Scientist: The target is a RelE/StbE family mRNA interferase toxin from a type II toxin-antitoxin system of Pseudomonadota: MKLIWARPSAADRRAIRDYIAQENPAAALALDELFSEKALLLTKHPGIGRPGRIVGTRELVIQRNYILIYRVIGGVVRVLGLVHAARQWPPTP

The starting binder is an antibody Fv: VH: QVQLVQSGAEVKKPGSSVKVSCKASGYTFTKAWINWVRQAPGQGLEYLGIIEPEKGKTNYNEKFKGRVTITADKSTSTAYMELSSLRSEDTAVYYCARLRHIPRFPPLGFSVWGQGTMVTVSS VL: DVVMTQSPLSLPVTLGQPASISCRSSQSLVRGKGDSDLYWFQQRPGQSPRRLIYQVSDRSSGVPDRFSGSGSGTDFTLKISRVEAEDVGVYYCMQTTKGPPTFGQGTKLEIK

Predicted complex (target, then binder):
């Protein structure tokens, strides 16, 4: 299968890398490598994610409470987004 | 360089109020939350509360609810913590601490602390 | 609120020897497949707290690799592989996973 990072998901990935790098550049690189590894895993096992909140999408929960949002169409795994799961604290405004 | 600079030491009488300031620099003030923590002499750390500076939303430790008020002034990049009805047990060093938090990103913080403000409550 | 319990509260250590500090939470800090939001701070005499570890095991920038954090669920550990004189101070764990942040009581590390 072929792997494509849609433009919004590539932007998510870059934004997360920049955000973590302000704390620890090495940790940011390691986390970005983990995202790449997990996305590539979907090309071999596209069904390991759960059904997504949006019809037609799937979600892979990965280490550090990140979620890859993806879909599979015509032998292509397309990553649509990359987000950190919501937390109980701090409260949302 | 990211920095939090607090107001100077205060001596207060029981029943009065104190307002401690925490001036932020080296980052966009509204891109991070400010926490307040205190430490009584020879004691551990105790959490007071947090403010989101863009909207002014707060969350307080239940123990202090009704006595603590946390505010932020975007124009001066300064957070404030006010503690009312002071008792001798409120004698402590008061700290502010930064928490980076943007929706969809993990909260990362408590790496930047103010220098502390000693508040002494005595008769 | 989650109660964090540290052990020991006083830790005399011979210079150059390892040290280990335990932190136990009253509730599980498990959250999905991610690490707990569990911190370790060092407070040297007369100074503000310094963050050593965040997310259980991630070292802050500038923290020596002789400091390591580990654990899951309710049991967490800070280890110092070889204690140096500059390590004297009080160490605190803190959680933010479940509701408001809560601290352990502190562990005073001293050179004997």
């Amino acid at each position: 299968m072929k792997l494509i990072w849609a433009r919004p998901s590539a932007a998510d990935r870059r934004a997360i890398r920049d955000y973590i790098a302000q704390e620890n550049p090495a940790a940011a690189l390691a986390l970005d490598e983990l995202f790449s590894e997990k996305a590539l895993l979907l090309t071999k096992h596209p069904g390991i994610g759960r059904p997504g909140r949006i019809v037609g999408t799937r979600e892979l929960v990965i280490q550090r409470n990140y979620i890859l949002i993806y879909r599979v169409i015509g032998g292509v795994v397309r990553v649509l987004g990359l987000v950190h799961a919501a937390r109980q604290w701090p409260p949302t405004p | 360089q990211v920095q939090l600079v607090q107001s100077g030491a205060e001596v207060k009488k029981p029943g009065s109020s104190v307002k401690v300031s925490c001036k932020a620099s080296g980052y966009t003030f509204t891109k991070a939350w400010i926490n307040w923590v205190r430490q009584a002499p020879g004691q551990g750390l105790e959490y007071l509360g947090i403010i989101e500076p863009e909207k002014g939303k707060t969350n307080y430790n239940e123990k202090f609810k009704g006595r603590v008020t946390i505010t932020a002034d975007k124009s001066t990049s300064t957070a404030y913590m006010e503690l009312s009805s002071l008792r001798s047990e409120d004698t402590a060093v008061y700290y502010c601490a930064r928490l980076r938090h943007i929706p969809r990103f993990p909260p990362l913080g408590f790496s930047v602390w103010g220098q502390g403000t000693m508040v002494t409550v005595s008769s | 609120d989650v109660v964090m319990t540290q052990s020991p509260l006083s830790l005399p250590v011979t210079l150059g020897q390892p040290a280990s500090i335990s932190c136990r939470s009253s509730q599980s800090l498990v959250r999905g497949k991610g690490d707990s939001d569990l911190y370790w701070f060092q407070q040297r005499p007369g100074q503000s707290p310094r963050r050593l570890i965040y997310q259980v095991s991630d070292r802050s920038s500038g923290v020596p690799d002789r400091f390591s954090g580990s654990g899951s669920g309710t049991d967490f550990t800070l280890k110092i592989s070889r204690v140096e004189a500059e390590d004297v101070g009080v160490y605190y764990c803190m959680q933010t996973t479940k509701g408001p942040p809560t601290f352990g009581q502190g562990t005073k590390l001293e050179i004997k």

Where do they meet?

Colleague: The site includes a target helix carrying Tyr19, Gln22 and Glu23, a stretch from Val61 to Tyr66, and the C-terminal tail with Arg87, Trp89 and Pro90. Binder residues are marked HC for the heavy chain or LC for the light chain, numbered sequentially along each, and unmarked residues are the target's. Every structure and outcome here comes from prediction, and none from measurement. Each step is compared with the best design so far, the reference.

Scientist: What happens with HC R100S in CDR-H3 and LC Q55W in CDR-L2?

Colleague: The pair is expected to make a weaker binder. In the reference, HC Arg100 lies against Tyr19 and Gln22, hydrogen-bonds to both and forms a salt bridge with Glu23, while LC Gln55 hydrogen-bonds to Arg64. The edited complex cannot be modelled reliably, and either edit could be responsible.

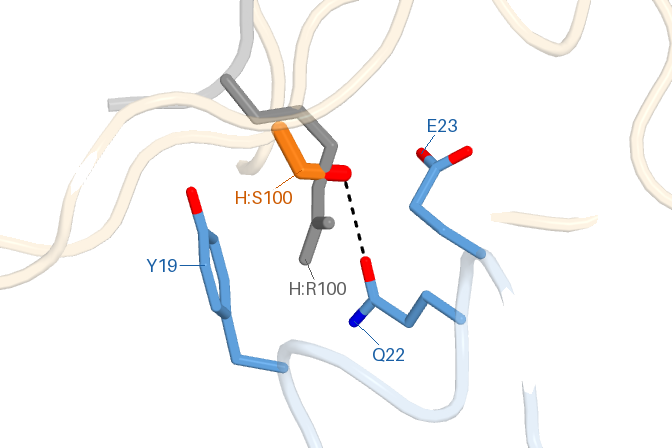
HC R100S is shown with Tyr19, Gln22 and Glu23, with the old side chain gray, the new one orange and target residues blue. These views use one predicted model apiece and draw its polar contacts as dashes; some don't hold up in repeat predictions, and the text doesn't count them.

Scientist: And HC R100V alone?

Colleague: That too is expected to be a weaker binder. No dependable structure emerges, but a short, uncharged valine cannot reproduce arginine's side-chain hydrogen bonds or salt bridge, which may explain the loss.

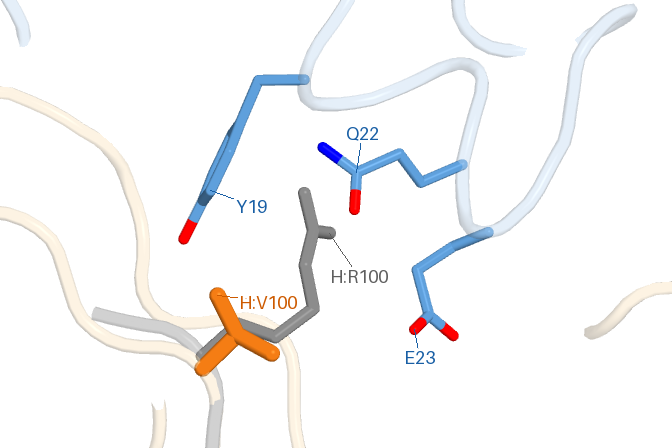
HC R100V is shown with the target's Tyr19, Gln22 and Glu23.

Scientist: What about HC R100M?

Colleague: Again the prediction is a weaker binder, so arginine stays. Methionine keeps the packing and backbone hydrogen bond with Tyr19 but loses Gln22 and Glu23. New contacts, from HC Leu108 to Ile20 and LC Asp35 to Asn65, apparently do not compensate. Together, these replacements suggest that the helix suits arginine's charged tip as well as its length.

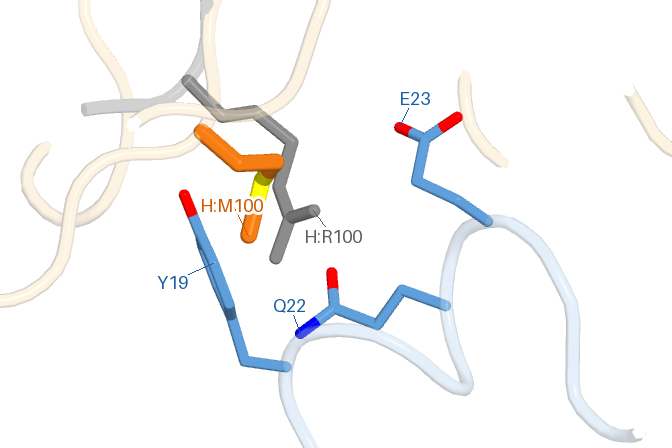
HC R100M appears beside the target's Tyr19, Gln22 and Glu23.

Scientist: How does HC K57Y in CDR-H2 fare?

Colleague: It is expected to bind about equally well, and the reference stands. Tyrosine rests on Pro93 as lysine does, so that contact seems to need no charge. HC Trp33 shifts from Pro93 to Thr92, and LC Arg31 loses its hydrogen bond to the Ala86 backbone.

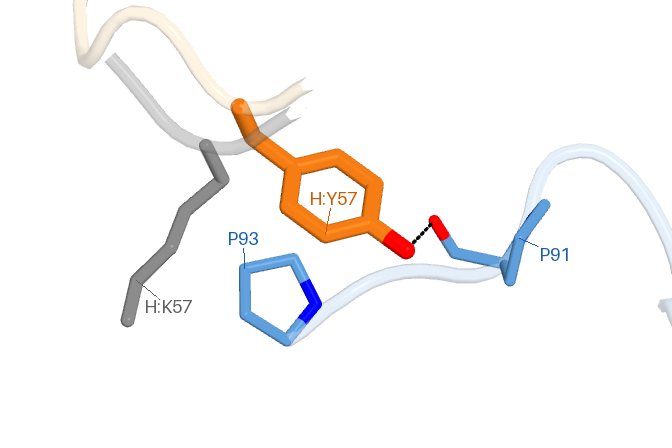
HC K57Y is drawn with the target's Pro91 and Pro93.

Scientist: What comes of LC S61V in CDR-L2 with LC G99M in CDR-L3?

Colleague: A weaker binder is expected, so neither is kept. LC Ser61 only grazes Glu23, whereas valine makes a backbone-to-backbone hydrogen bond with it. LC Met99 trades glycine's backbone hydrogen bond to Gln88 for contact with Pro91. Meanwhile HC Asn59 loses Pro91, HC Leu99 loses Pro90 and HC Pro107 loses Arg87. The bulkier methionine may displace the tail, though this step cannot separate the edits.

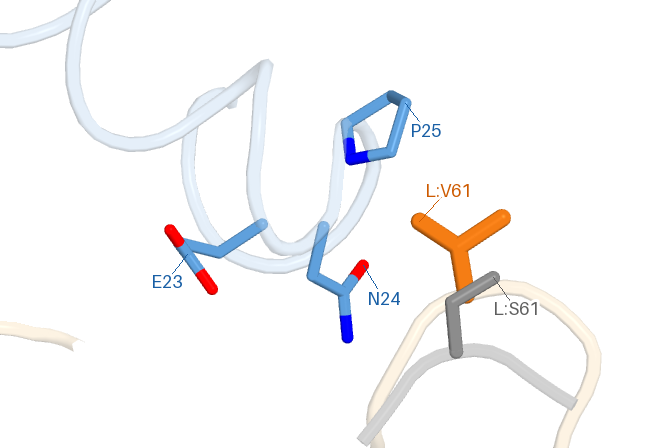
LC S61V is shown with the target's Glu23, Asn24 and Pro25.

Scientist: What does HC L99T do, at the start of CDR-H3?

Colleague: It is expected to give a weaker binder and is dropped. Leucine sits against Trp89 and Pro90, while the threonine design has no trustworthy pose. A smaller, more polar side chain may suit this nonpolar setting poorly, or support the loop less well.

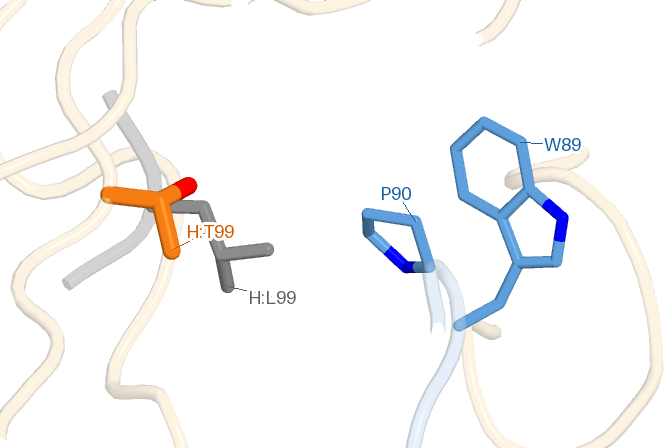
HC L99T appears with the target's Trp89 and Pro90.

Scientist: And HC P107L, further along that loop?

Colleague: This is expected to be a stronger binder, and it becomes the reference. Proline touches Arg87 and Pro90, whereas leucine touches Arg87 and Trp89. Its longer nonpolar side chain plausibly benefits from reaching the broad tryptophan ring. Next door, HC Pro106 gains contact with Ile20.

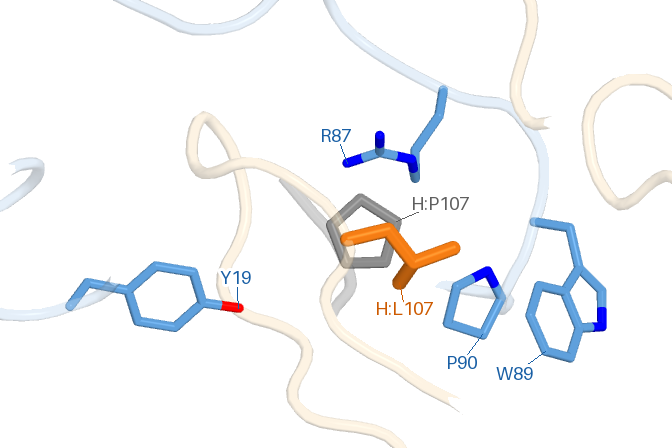
HC P107L is shown among the target's Tyr19, Arg87, Trp89 and Pro90.

Scientist: What about HC L107D at the same position?

Colleague: The predictions point to a weaker binder, so leucine remains. Aspartate stays against Arg87 and adds a salt bridge to it, but the Trp89 contact goes, as does the bridge between HC Arg100 and Glu23. Partly burying a charge means stripping away its water, and the new pairing may not cover that cost and the lost contacts.

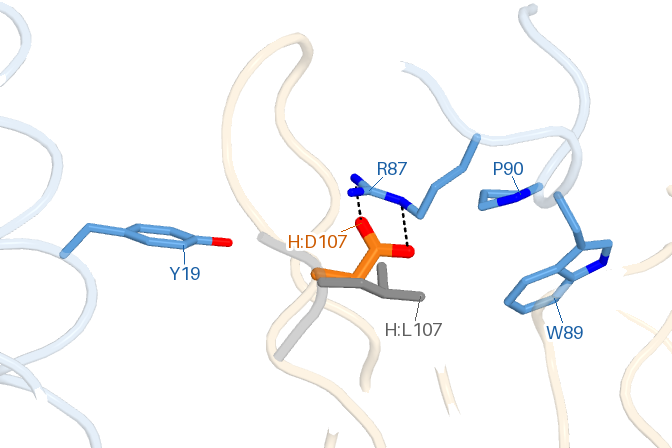
HC L107D is drawn with the target's Tyr19, Arg87, Trp89 and Pro90.

Scientist: How does LC S57G in CDR-L2 compare?

Colleague: Predicted binding is essentially unchanged, and the edit is not carried forward. Neither serine nor glycine makes a lasting contact with the target, which fits that result.

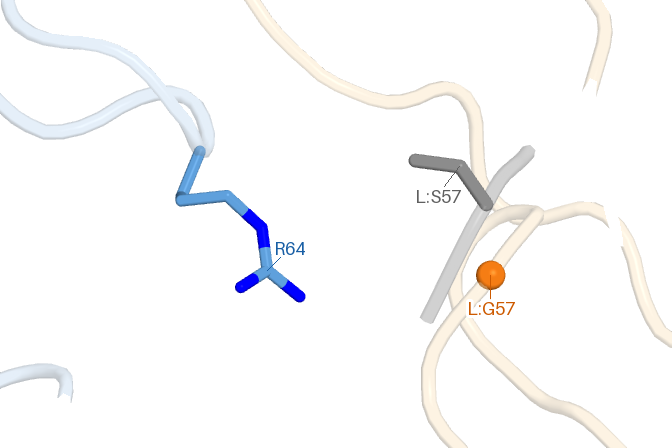
LC S57G is shown with the target's Arg64.

Scientist: Back in CDR-H3, what follows from HC P106S?

Colleague: It is expected to be a far weaker binder, and the reference holds. HC Pro106 nestles among Tyr19, Ile20, Tyr66 and His84, with a backbone hydrogen bond to Tyr19. The serine complex is too uncertain to describe. Proline's ring probably both fills this largely aromatic pocket and restrains the loop, jobs that a small, polar serine does poorly.

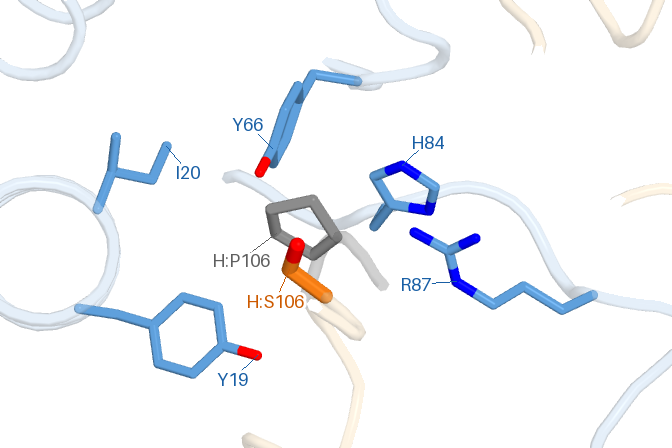
HC P106S appears among the target's Tyr19, Ile20, Tyr66, His84 and Arg87.

Scientist: And HC H101Y in the same loop?

Colleague: Here a stronger binder is expected, and the edit joins HC P107L in the reference. Histidine contacts Pro90; tyrosine keeps that and also lies against Arg87. Aromatic faces suit both proline rings and arginine side chains, so the larger ring may cover the tail better.

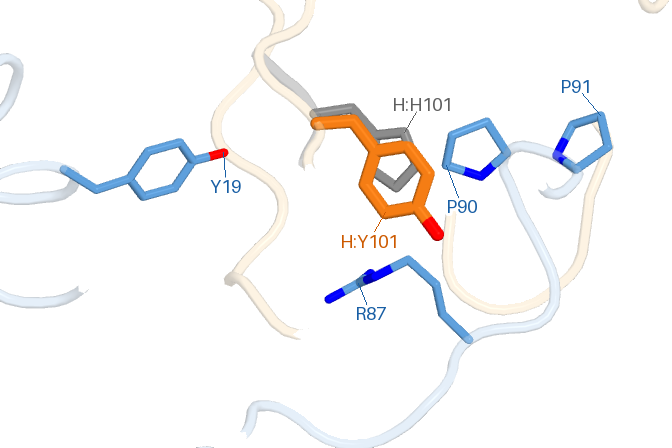
HC H101Y is shown with the target's Tyr19, Arg87, Pro90 and Pro91.

Scientist: What about HC L99I together with LC T96V in CDR-L3?

Colleague: The combination is expected to be a stronger binder, and both edits enter the reference. HC Ile99 has no steady hold on the target, giving up leucine's contacts with Trp89 and Pro90. LC Val96 keeps threonine's packing against Trp89, now with a wholly nonpolar side chain, and adds a backbone hydrogen bond to Arg87.

Around them, framework residue HC Tyr47 now touches Trp89, and both it and HC Asn59 hydrogen-bond to that residue. HC Phe110 loses Trp89, HC Leu107 loses a contact with Pro90, and LC Arg31 no longer lies against Arg87. The gain may come from reseating the tryptophan, but neither edit can be credited alone.

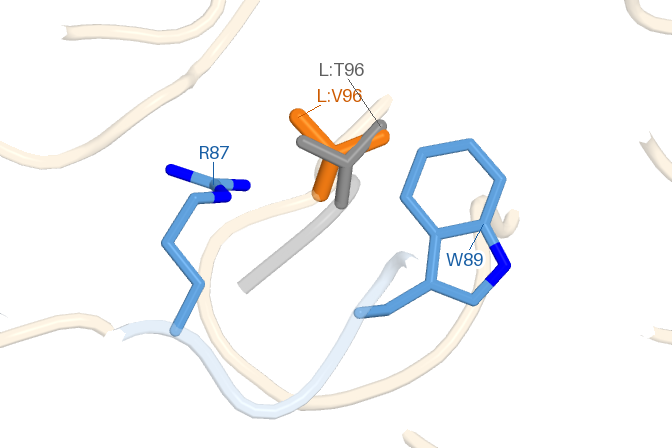
LC T96V is drawn with the target's Arg87 and Trp89.

Scientist: How does HC L107V turn out?

Colleague: A far weaker binder is predicted, so leucine is retained. Valine still touches Arg87 but misses Trp89. HC Pro106 loses Ile20 and HC Pro103 loses Thr92, although HC Trp33 regains Pro93 and LC Arg31 regains Arg87. Of the residues tried here, only leucine contacts Trp89, which suggests that being nonpolar is insufficient without the reach.

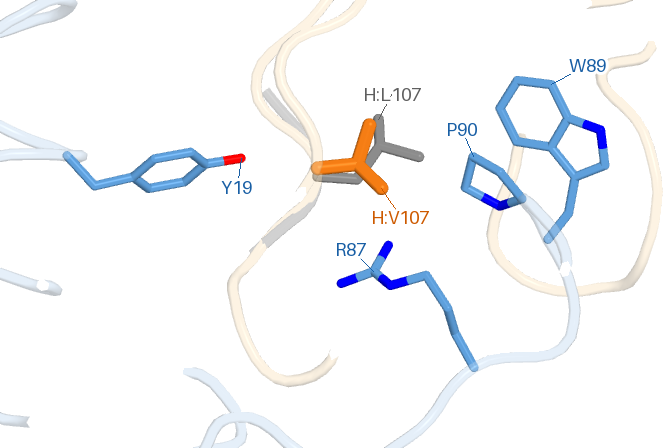
HC L107V appears with the target's Tyr19, Arg87, Trp89 and Pro90.

Scientist: What does HC R104T do, in the middle of CDR-H3?

Colleague: It is expected to be a comparable binder, leaving the reference as it is. Both residues touch Val83 and make a backbone-to-backbone hydrogen bond with His84, which needs no particular side chain. Threonine removes a positive charge near Arg53. Elsewhere HC Trp33 gains Pro91 and Pro93, HC Lys55 gains Pro93, and HC Pro103 loses Thr92. The contacts do not explain why these mostly favorable-looking changes bring no gain.

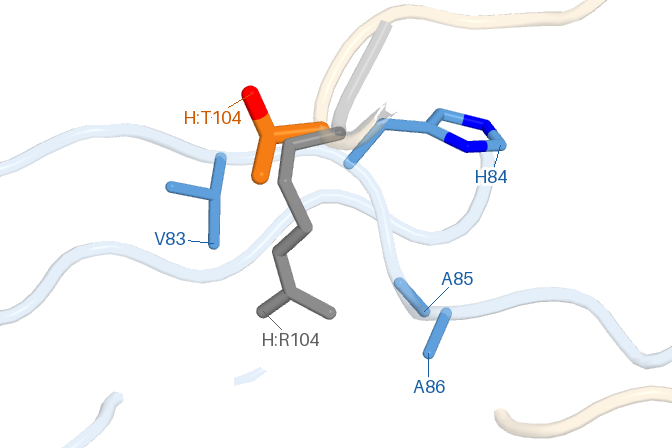
HC R104T is shown with the target's Val83, His84, Ala85 and Ala86.

Scientist: And HC P106W with LC Q55D?

Colleague: That design is expected to be a far weaker binder, and neither edit is kept. The reference has HC Pro106 in its pocket and LC Gln55 hydrogen-bonded to Arg64; the replacements cannot be placed with confidence. Aspartate could in principle pair with Arg64, while tryptophan may overfill the pocket. A need for proline would fit the serine result too, but the edits are not separated here.

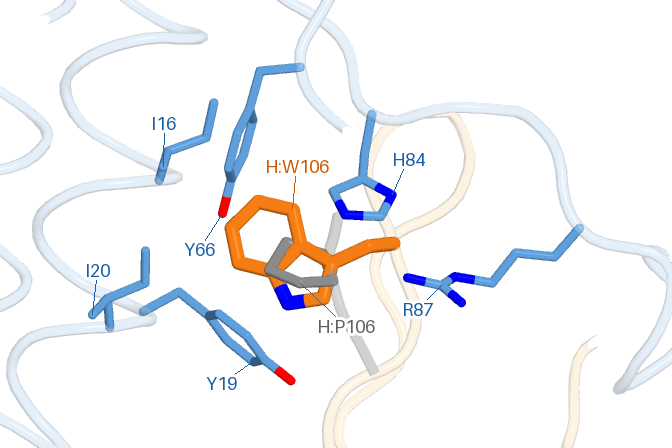
HC P106W is drawn among the target's Ile16, Tyr19, Ile20, Tyr66, His84 and Arg87.

Scientist: Which design comes out best overall?

Colleague: The one carrying HC L99I, HC H101Y, HC P107L and LC T96V. Its interface is confidently modelled, and it is expected to be a far stronger binder than the start: VH: QVQLVQSGAEVKKPGSSVKVSCKASGYTFTKAWINWVRQAPGQGLEYLGIIEPEKGKTNYNEKFKGRVTITADKSTSTAYMELSSLRSEDTAVYYCARIRYIPRFPLLGFSVWGQGTMVTVSS VL: DVVMTQSPLSLPVTLGQPASISCRSSQSLVRGKGDSDLYWFQQRPGQSPRRLIYQVSDRSSGVPDRFSGSGSGTDFTLKISRVEAEDVGVYYCMQVTKGPPTFGQGTKLEIK

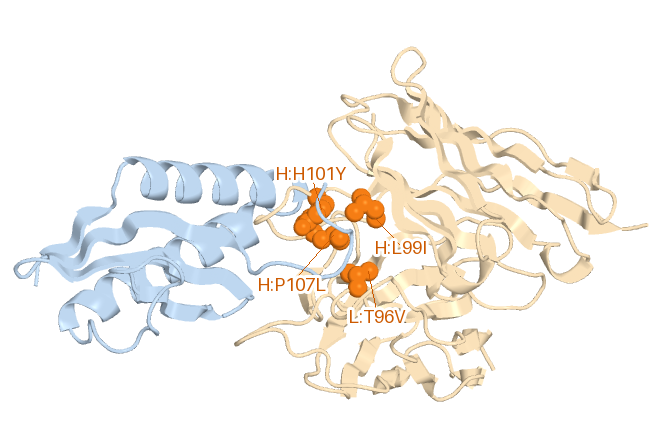
The whole final complex shows the target in pale blue and the binder in pale orange, with side chains that differ from the start as orange spheres.

Scientist: So what does this target want from a binder?

Colleague: The predictions favor a CDR-H3 that grips both helix and tail. On the helix, that means a long, positive arginine at HC 100 for Tyr19, Gln22 and Glu23, and a compact, rigid proline at HC 106. On the tail, they favor tyrosine at HC 101 against Arg87 and Pro90, and leucine at HC 107 to reach Trp89. The nonpolar HC Ile99 and LC Val96 are favored as a pair. Salt bridges from LC Asp35 and LC Asp58 to Arg64, LC Asp37 to Arg87 and LC Arg51 to Glu23 appear in both the starting and final models, though no step tests them.

HC 57, HC 104 and LC 57 each tolerate the one replacement tried. The predictions argue against uncharged replacements at HC 100, giving up proline at HC 106, shorter or acidic side chains at HC 107, threonine at HC 99, and LC S61V combined with LC G99M.